# Redesigning a minibinder against a Leptolinea DUF3052 domain-containing protein

Target sequence: MGTPLSKKLQIKAGVTLHVVNVPHNLKEILIKDLEPTPVDFSGLEKPEAILIFVQNRQQVEEKIKQIMSVLKSVSLIWLAYPKGTSGVETDINRDILWKMMASYGYKPARMIAINEIWSGMRFSKI

Starting binder: QSESEKILKKIEKAYDKRMAEADPNDPKAFHKKIRKWLKKLYKKYPDEIKEFLKEGGDYGGDDDD

Computed backbone of the complex, before any changes:
């Protein structure tokens, strides 16, 4: 058994992870994998930690635009994107996501494997 | 356990420093440098590098594209 997902995501004890655009088949899996970390799929009220699922360029652009004002005050920001080996149809990869986020003023700080399909990349403000 | 954990922490710290210094507009250059660095470390610390890679993200090179 590998390192717990909450530790890989660097989430401090008692901090809620707010999850944006989660694939619906992953909700219950994430809740289980993140125990005892609280997970919130429906709100962004004063978030301390955010995980944003993005499958393609359009979703990156839409989600970042929708939540930019909230992102400015959050230090723990993760984007989940499909691994190249996942079989998921996508027009993004590690380097494309990196460059897109750089255009929004963010740079990568860490990468992790979330599961067999999804990689996570942590971003911080430049 | 203690020695391997110390080495793994040093690897993680060194990685974080390299990522912080990377050109945000040139991920290919960063990943090329990281692959070379990890290959050198693998010769000395194979178990620790295996653990670092297992829990880490997509460190694969452009050669795989």
């Amino acid at each position: 058994m590998g390192t717990p997902l909450s530790k890989k995501l660097q989430i401090k004890a008692g901090v809620t992870l707010h999850v944006v655009n989660v694939p619906h088949n992953l909700k219950e899996i994430l809740i289980k994998d993140l125990e005892p970390t609280p997970v919130d799929f429906s709100g962004l009220e004063k978030p301390e930690a955010i995980l944003i699922f993005v499958q393609n360029r359009q979703q990156v652009e839409e989600k970042i635009k929708q939540i930019m004002s909230v992102l400015k005050s959050v230090s723990l920001i993760w984007l989940a994107y499909p691994k190249g080996t996942s079989g998921v149809e996508t027009d993004i990869n590690r380097d494309i996501l990196w460059k897109m986020m750089a255009s929004y003023g963010y740079k990568p700080a860490r990468m992790i494997a979330i599961n067999e399909i999804w990689s996570g990349m942590r971003f911080s403000k430049i | 356990q203690s020695e391997s954990e110390k080495i793994l922490k040093k690897i993680e710290k060194a990685y974080d420093k390299r990522m912080a210094e990377a050109d945000p507009n040139d991920p290919k250059a960063f990943h090329k440098k990281i692959r070379k660095w990890l290959k050198k470390l693998y010769k000395k610390y194979p178990d620790e590098i295996k653990e670092f890679l297992k829990e880490g993200g997509d460190y694969g090179g452009d050669d795989d594209d």

All structures and binding outcomes here were computed, not measured.

## Round 1: E55K

The binder received E55K in helix 3, and predicted binding stayed about the same. Glu55 had formed a salt bridge with target Lys8 and a hydrogen bond to the Thr3 backbone. Lys55 lost both, but rested against those residues and made backbone hydrogen bonds with target Lys8 and Ala113, which may have compensated. The starting design remained the current lead.

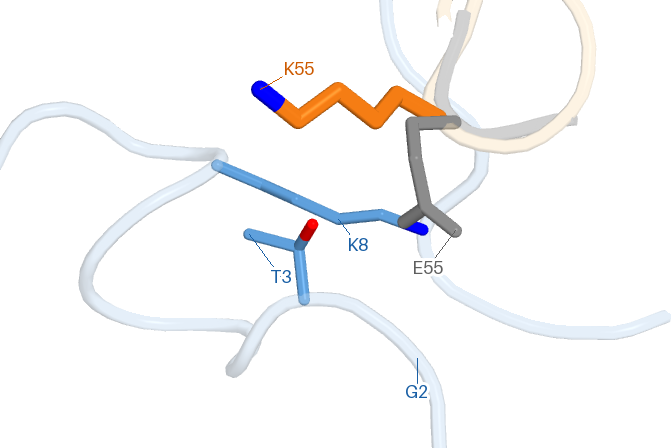
E55K near target Gly2, Thr3 and Lys8, with the old side chain gray, the new one orange and target residues blue. Only one of the repeated predictions is pictured each time, with dashes for its possible hydrogen bonds; a bond that most other predictions lack is treated as absent in the text.

## Round 2: A22L and P27Q

The A22L and P27Q variant showed a large loss in predicted binding. Loop residue Ala22 had touched target Trp98, while Pro27 in helix 2 had nestled against Asp95, Trp98 and Lys99. The variant could not be placed reliably on the target. Larger side chains may have crowded this patch, but neither replacement was tested alone.

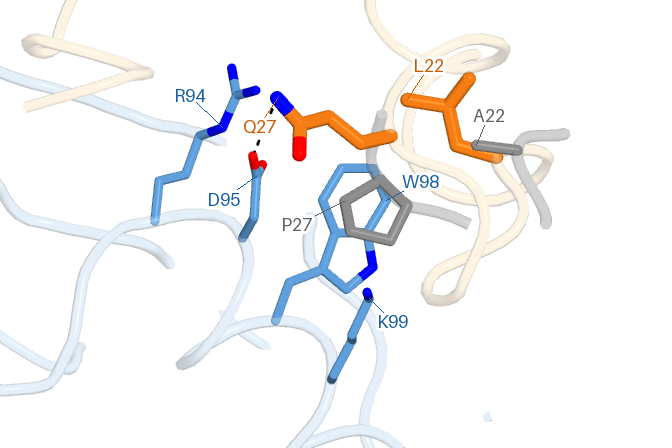
A22L and P27Q beside target Arg94, Asp95, Trp98 and Lys99.

## Round 3: M19L

The bottom line on M19L was improved predicted binding, making it the current lead. In helix 1, leucine touched the same target residues as methionine: Trp98, Pro108, Ala109 and Arg110. Elsewhere, binder Tyr59 lost contact with target Met111. The contacts did not explain the gain, though the less flexible leucine may have cost less to hold in place.

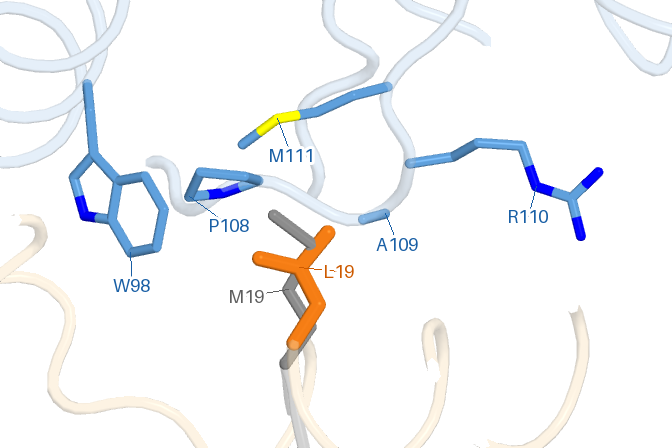
M19L among target Trp98, Pro108, Ala109, Arg110 and Met111.

## Round 4: K28Q and K54A

Relative to the current lead, K28Q with K54A seemed to leave modelled complex formation unaffected, and neither was kept. Position 28 in helix 2 only grazed target Asp95 with either side chain, and Ala54 in helix 3 gave up a marginal contact with target Ala113. Binder Glu55 gained a hydrogen bond to target Thr3 without evident benefit.

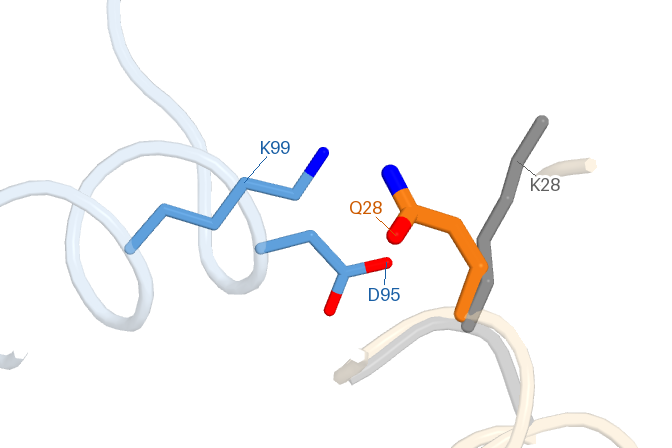
K28Q near target Asp95 and Lys99.

## Round 5: K28R

K28R came next, with essentially no change in predicted binding, and was set aside. Arginine can pair well with a carboxylate, but like the lysine before it, it merely brushed target Asp95.

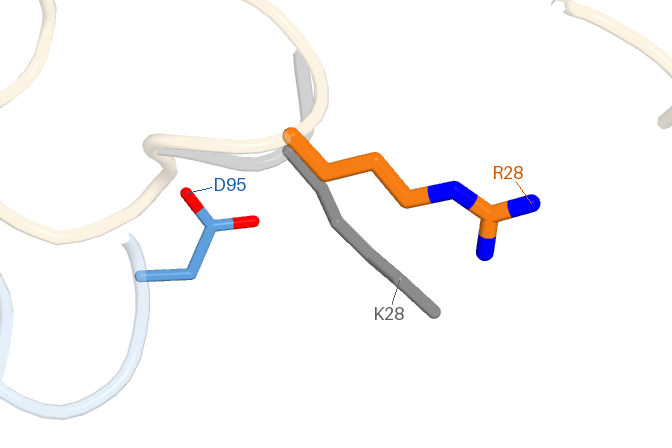
K28R beside target Asp95.

## Round 6: H31F

For H31F, computed binding was on a par with the current lead. His31 in helix 2 had hydrogen-bonded to target Arg94 and Asp95. Phenylalanine lost those bonds, kept the packing against Arg94 and Trp98, and reached target Met111, while binder Arg35 came near the like-charged Arg94. Added nonpolar contact plausibly offset the polar costs. His31 stayed.

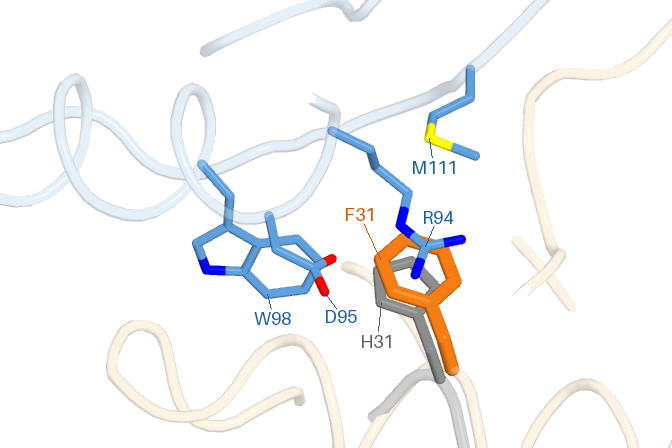
H31F with target Arg94, Asp95, Trp98 and Met111.

## Round 7: D58S

The verdict on D58S was better predicted binding, and it joined M19L in the current lead. Asp58, in the loop after helix 3, had held target Arg94 through packing, a salt bridge and a backbone hydrogen bond, whereas serine hardly reached it.

Binder Leu19 and Glu55 gained packing against target Met111 and Lys8, respectively. Binder His31 lost its contact with target Trp98, and Gly56 its backbone bond with target Ala113. The interface may have settled more favorably overall, but the contacts gave no clear explanation.

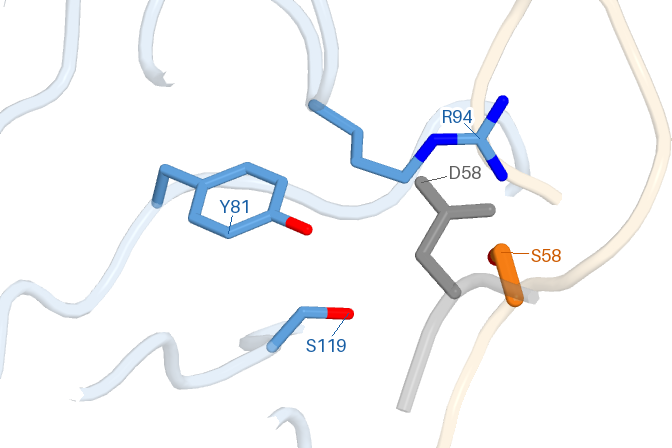
D58S near target Tyr81, Arg94 and Ser119.

## Round 8: D23E and E55V

Compared with the current lead, D23E with E55V appeared to disfavor modelled complex formation and was dropped. Loop position 23 skimmed target Trp98 either way. Val55 touched only target Thr3, giving up glutamate's Lys8 salt bridge and hydrogen bonds with Thr3, Lys8 and Ala113. Binder Leu19 also lost target Arg110 and Met111, although binder Asp65 gained a hydrogen bond to target Asn93. Valine, whose branching suits helices poorly, was the likelier cause but was not isolated.

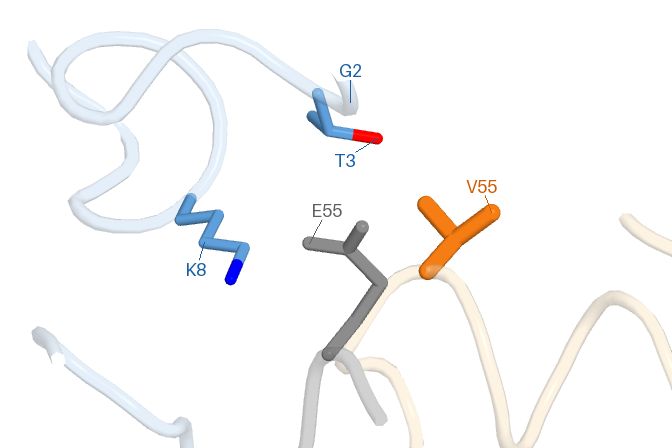
E55V beside target Gly2, Thr3 and Lys8.

## Round 9: E55P and S58D

E55P and S58D went in together, and predicted binding declined. Pro55 kept none of glutamate's target contacts, perhaps because proline lacks an amide hydrogen and can distort a helix. The restored Asp58 lay against target Lys8 instead of its earlier partner, Arg94. Since this also undid a helpful replacement, either change could have contributed.

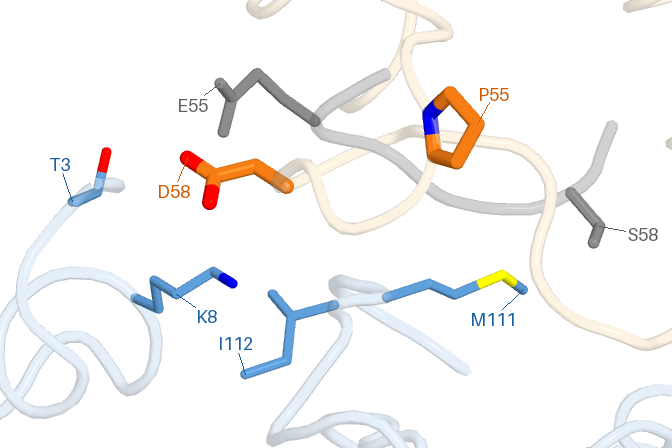
E55P and S58D near target Thr3, Lys8, Met111 and Ile112, with the old binder laid onto the new pose.

## Round 10: E12A and G56Y

Binding was computed for E12A with G56Y, and the result was a gain, so both entered the current lead. Gly56 in helix 3 had made only glancing contacts. Tyrosine packed against target Lys8, Arg110 and Ile112 and formed a backbone-to-backbone hydrogen bond with Ile112.

In helix 1, Ala12 gave up a salt bridge to target Arg110, while Asp16 gained packing against that arginine. Binder Glu55 lost its bond to target Thr3 and its packing against Lys8. The ring probably filled unused space, though the credit belonged to the pair.

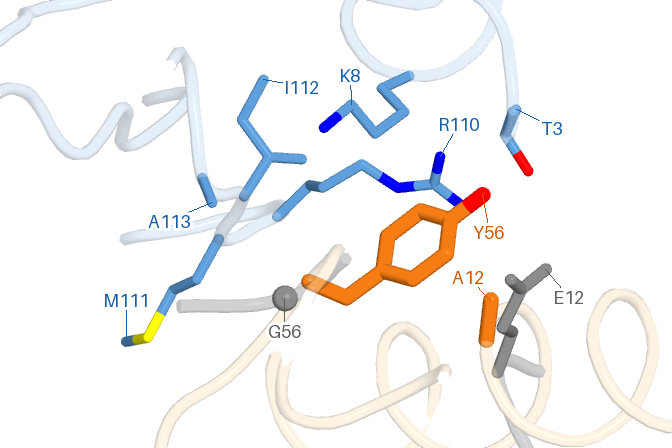
G56Y and E12A with target Thr3, Lys8 and Arg110 through Ala113.

## Round 11: E55W and D64K

The upshot of E55W with D64K was poorer predicted binding. Trp55 touched only target Thr3, losing the links to Lys8 and Ala113, and Lys64 in the tail lost a faint contact with target Arg94. Binder Asp16 and Tyr56 stopped packing against target Arg110 and Lys8, respectively. Binder Asp63 gained a salt bridge to Arg94, but Asp65 approached the target's like-charged Asp95. Either the bulky indole or the rearranged tail could have been responsible.

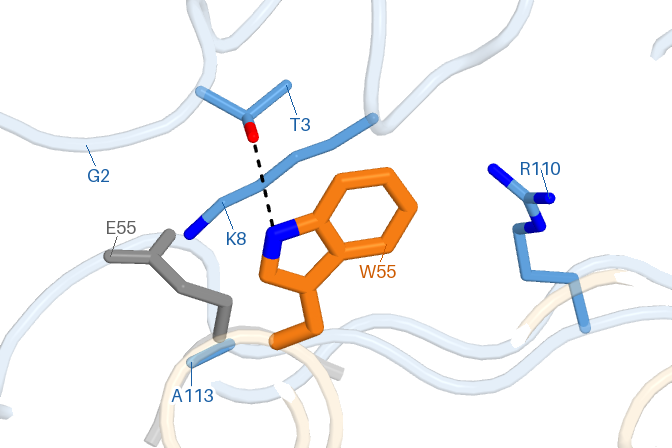
E55W among target Gly2, Thr3, Lys8, Arg110 and Ala113.

## Round 12: K10R

Against the current lead, K10R seemed to make no difference to predicted complex formation and was not kept. Neither side chain at this helix 1 position made lasting contact with the target.

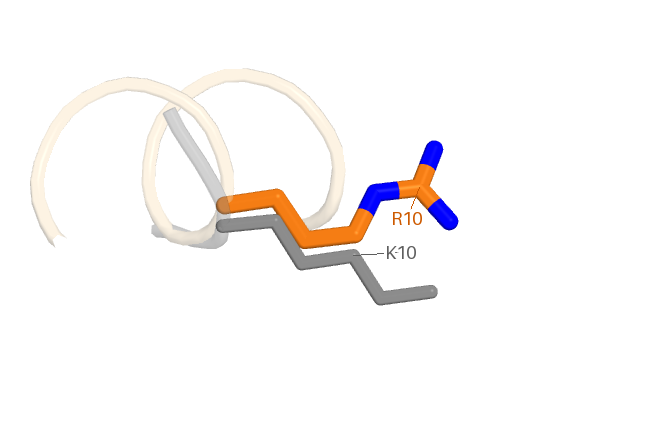
K10R, with no target residue close enough to draw.

## Round 13: P27V and H31D

The binder took P27V and H31D in helix 2, and predicted binding fell sharply, with no dependable model of the complex. Pro27 had sat against target Asp95, Trp98 and Lys99, and His31 had hydrogen-bonded to Arg94 and Asp95. Aspartate may have repelled Asp95, and valine may have spoiled proline's fit, but these effects could not be separated.

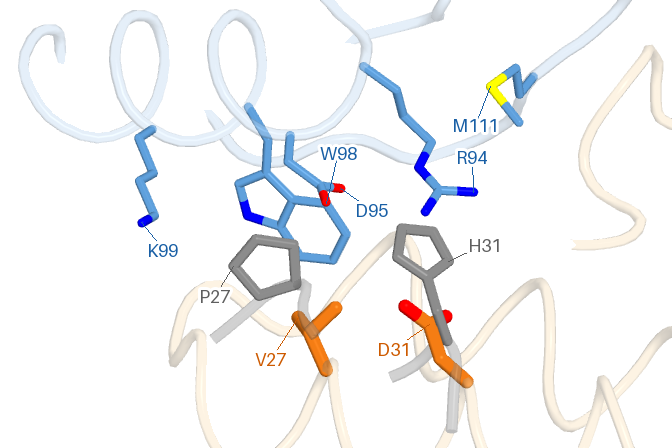
P27V and H31D near target Arg94, Asp95, Trp98, Lys99 and Met111.

## Round 14: D16N and G60L

For D16N with G60L, computed binding dropped far below the current lead. Asn16 still lay against target Arg110 but traded the salt bridge for a hydrogen bond to the Met111 backbone. Loop residue Leu60 grazed target Arg94, where glycine had made no steady contact.

The binder shifted, gaining contacts with target Gly84, Met111 and Ala113 while losing others with Lys8, Lys107 and Ala109. The charge pair may have anchored the pose, although lost glycine flexibility could also have mattered.

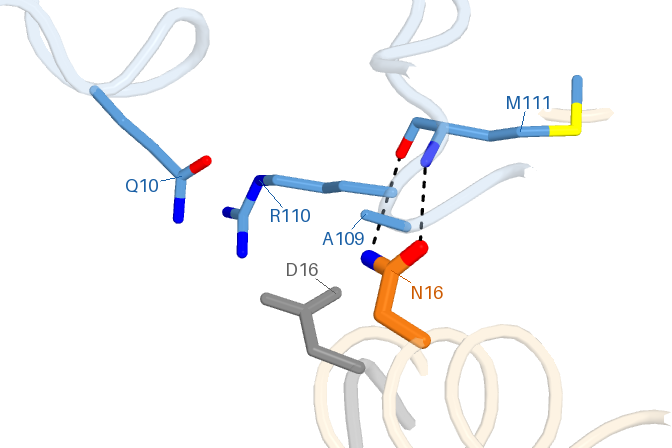
D16N beside target Gln10, Ala109, Arg110 and Met111.

## Round 15: L19M and Y56F

The bottom line on L19M with Y56F was weaker predicted binding. Met19 lacked leucine's contact with target Trp98. Phe56 kept target Lys8 and Arg110 and added Thr3, but lost both packing and the backbone bond with Ile112. Tyrosine's hydroxyl may have helped position the ring, though the return to methionine could alone have explained the decline.

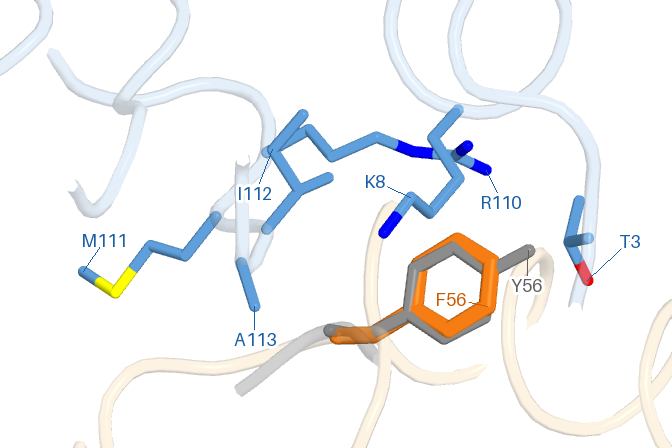
Y56F with target Thr3, Lys8 and Arg110 through Ala113.

## Round 16: K54Y

Relative to the current lead, K54Y appeared neutral for modelled complex formation and was left out. Tyrosine, like lysine, scarcely reached target Ala113, so the ring found little to cover. A new contact between binder His31 and target Met111 brought no clear gain.

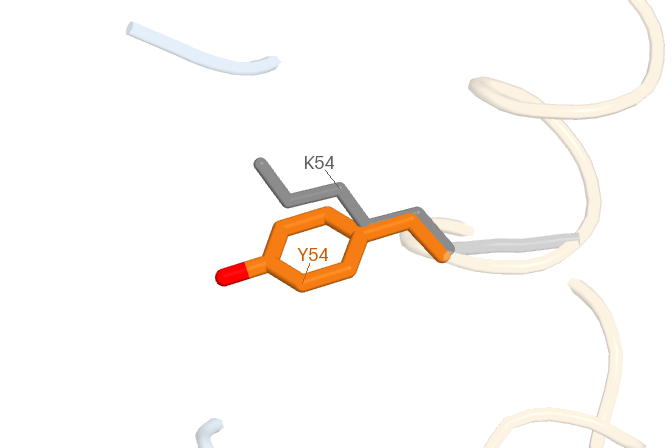
K54Y, with no target residue near enough to be shown.

## Round 17: L19M and D63E

L19M was introduced with D63E, and the predicted outcome was a decline. Met19 again missed target Trp98, while Glu63 in the tail leaned on target Arg94, which aspartate had only brushed. Binder Glu55 and Tyr56 lost backbone bonds to target Lys8 and Ile112, respectively. The result fitted a preference for Leu19, though D63E was not tested separately.

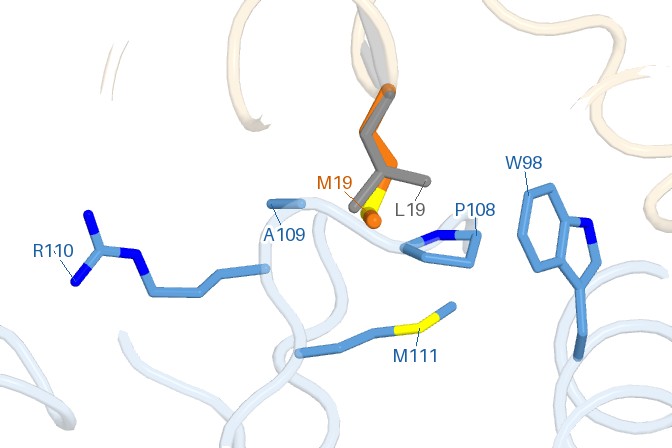
L19M among target Trp98, Pro108, Ala109, Arg110 and Met111.

## The final design and what the predictions favored

The best design came from round 10. It carried E12A, M19L, G56Y and D58S, and had a confidently modelled interface and far better predicted binding than the start.

Final binder: QSESEKILKKIAKAYDKRLAEADPNDPKAFHKKIRKWLKKLYKKYPDEIKEFLKEYGSYGGDDDD

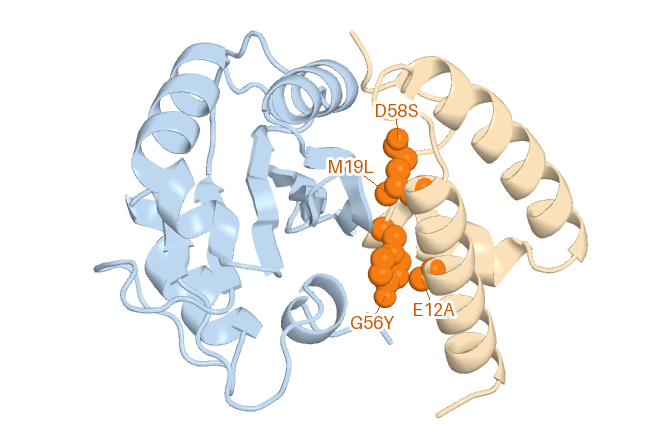
The final complex, with the target pale blue, the binder pale orange and side chains that differ from the start as orange spheres.

The predictions favored leucine at binder position 19, between target Trp98 and the Pro108 to Met111 strand, and serine over aspartate at 58. Both were supported by single replacements. Paired replacements suggested tyrosine at 56, alongside Ala12, to cover target Lys8, Arg110 and Ile112, and a negative charge at 16 facing Arg110. They also argued for keeping compact Ala22 and Pro27 against target Trp98.

Binder position 31 accepted histidine or phenylalanine. Position 55 accepted glutamate or lysine, suggesting that a long, flexible side chain mattered more than its charge. Peripheral positions 10, 28 and 54 offered no predicted gain.

The models argued against valine, proline or tryptophan at 55, aspartate at 31, leucine at 22 or 60, neutralizing Asp16 and replacing Pro27, although each of these was tested alongside another replacement.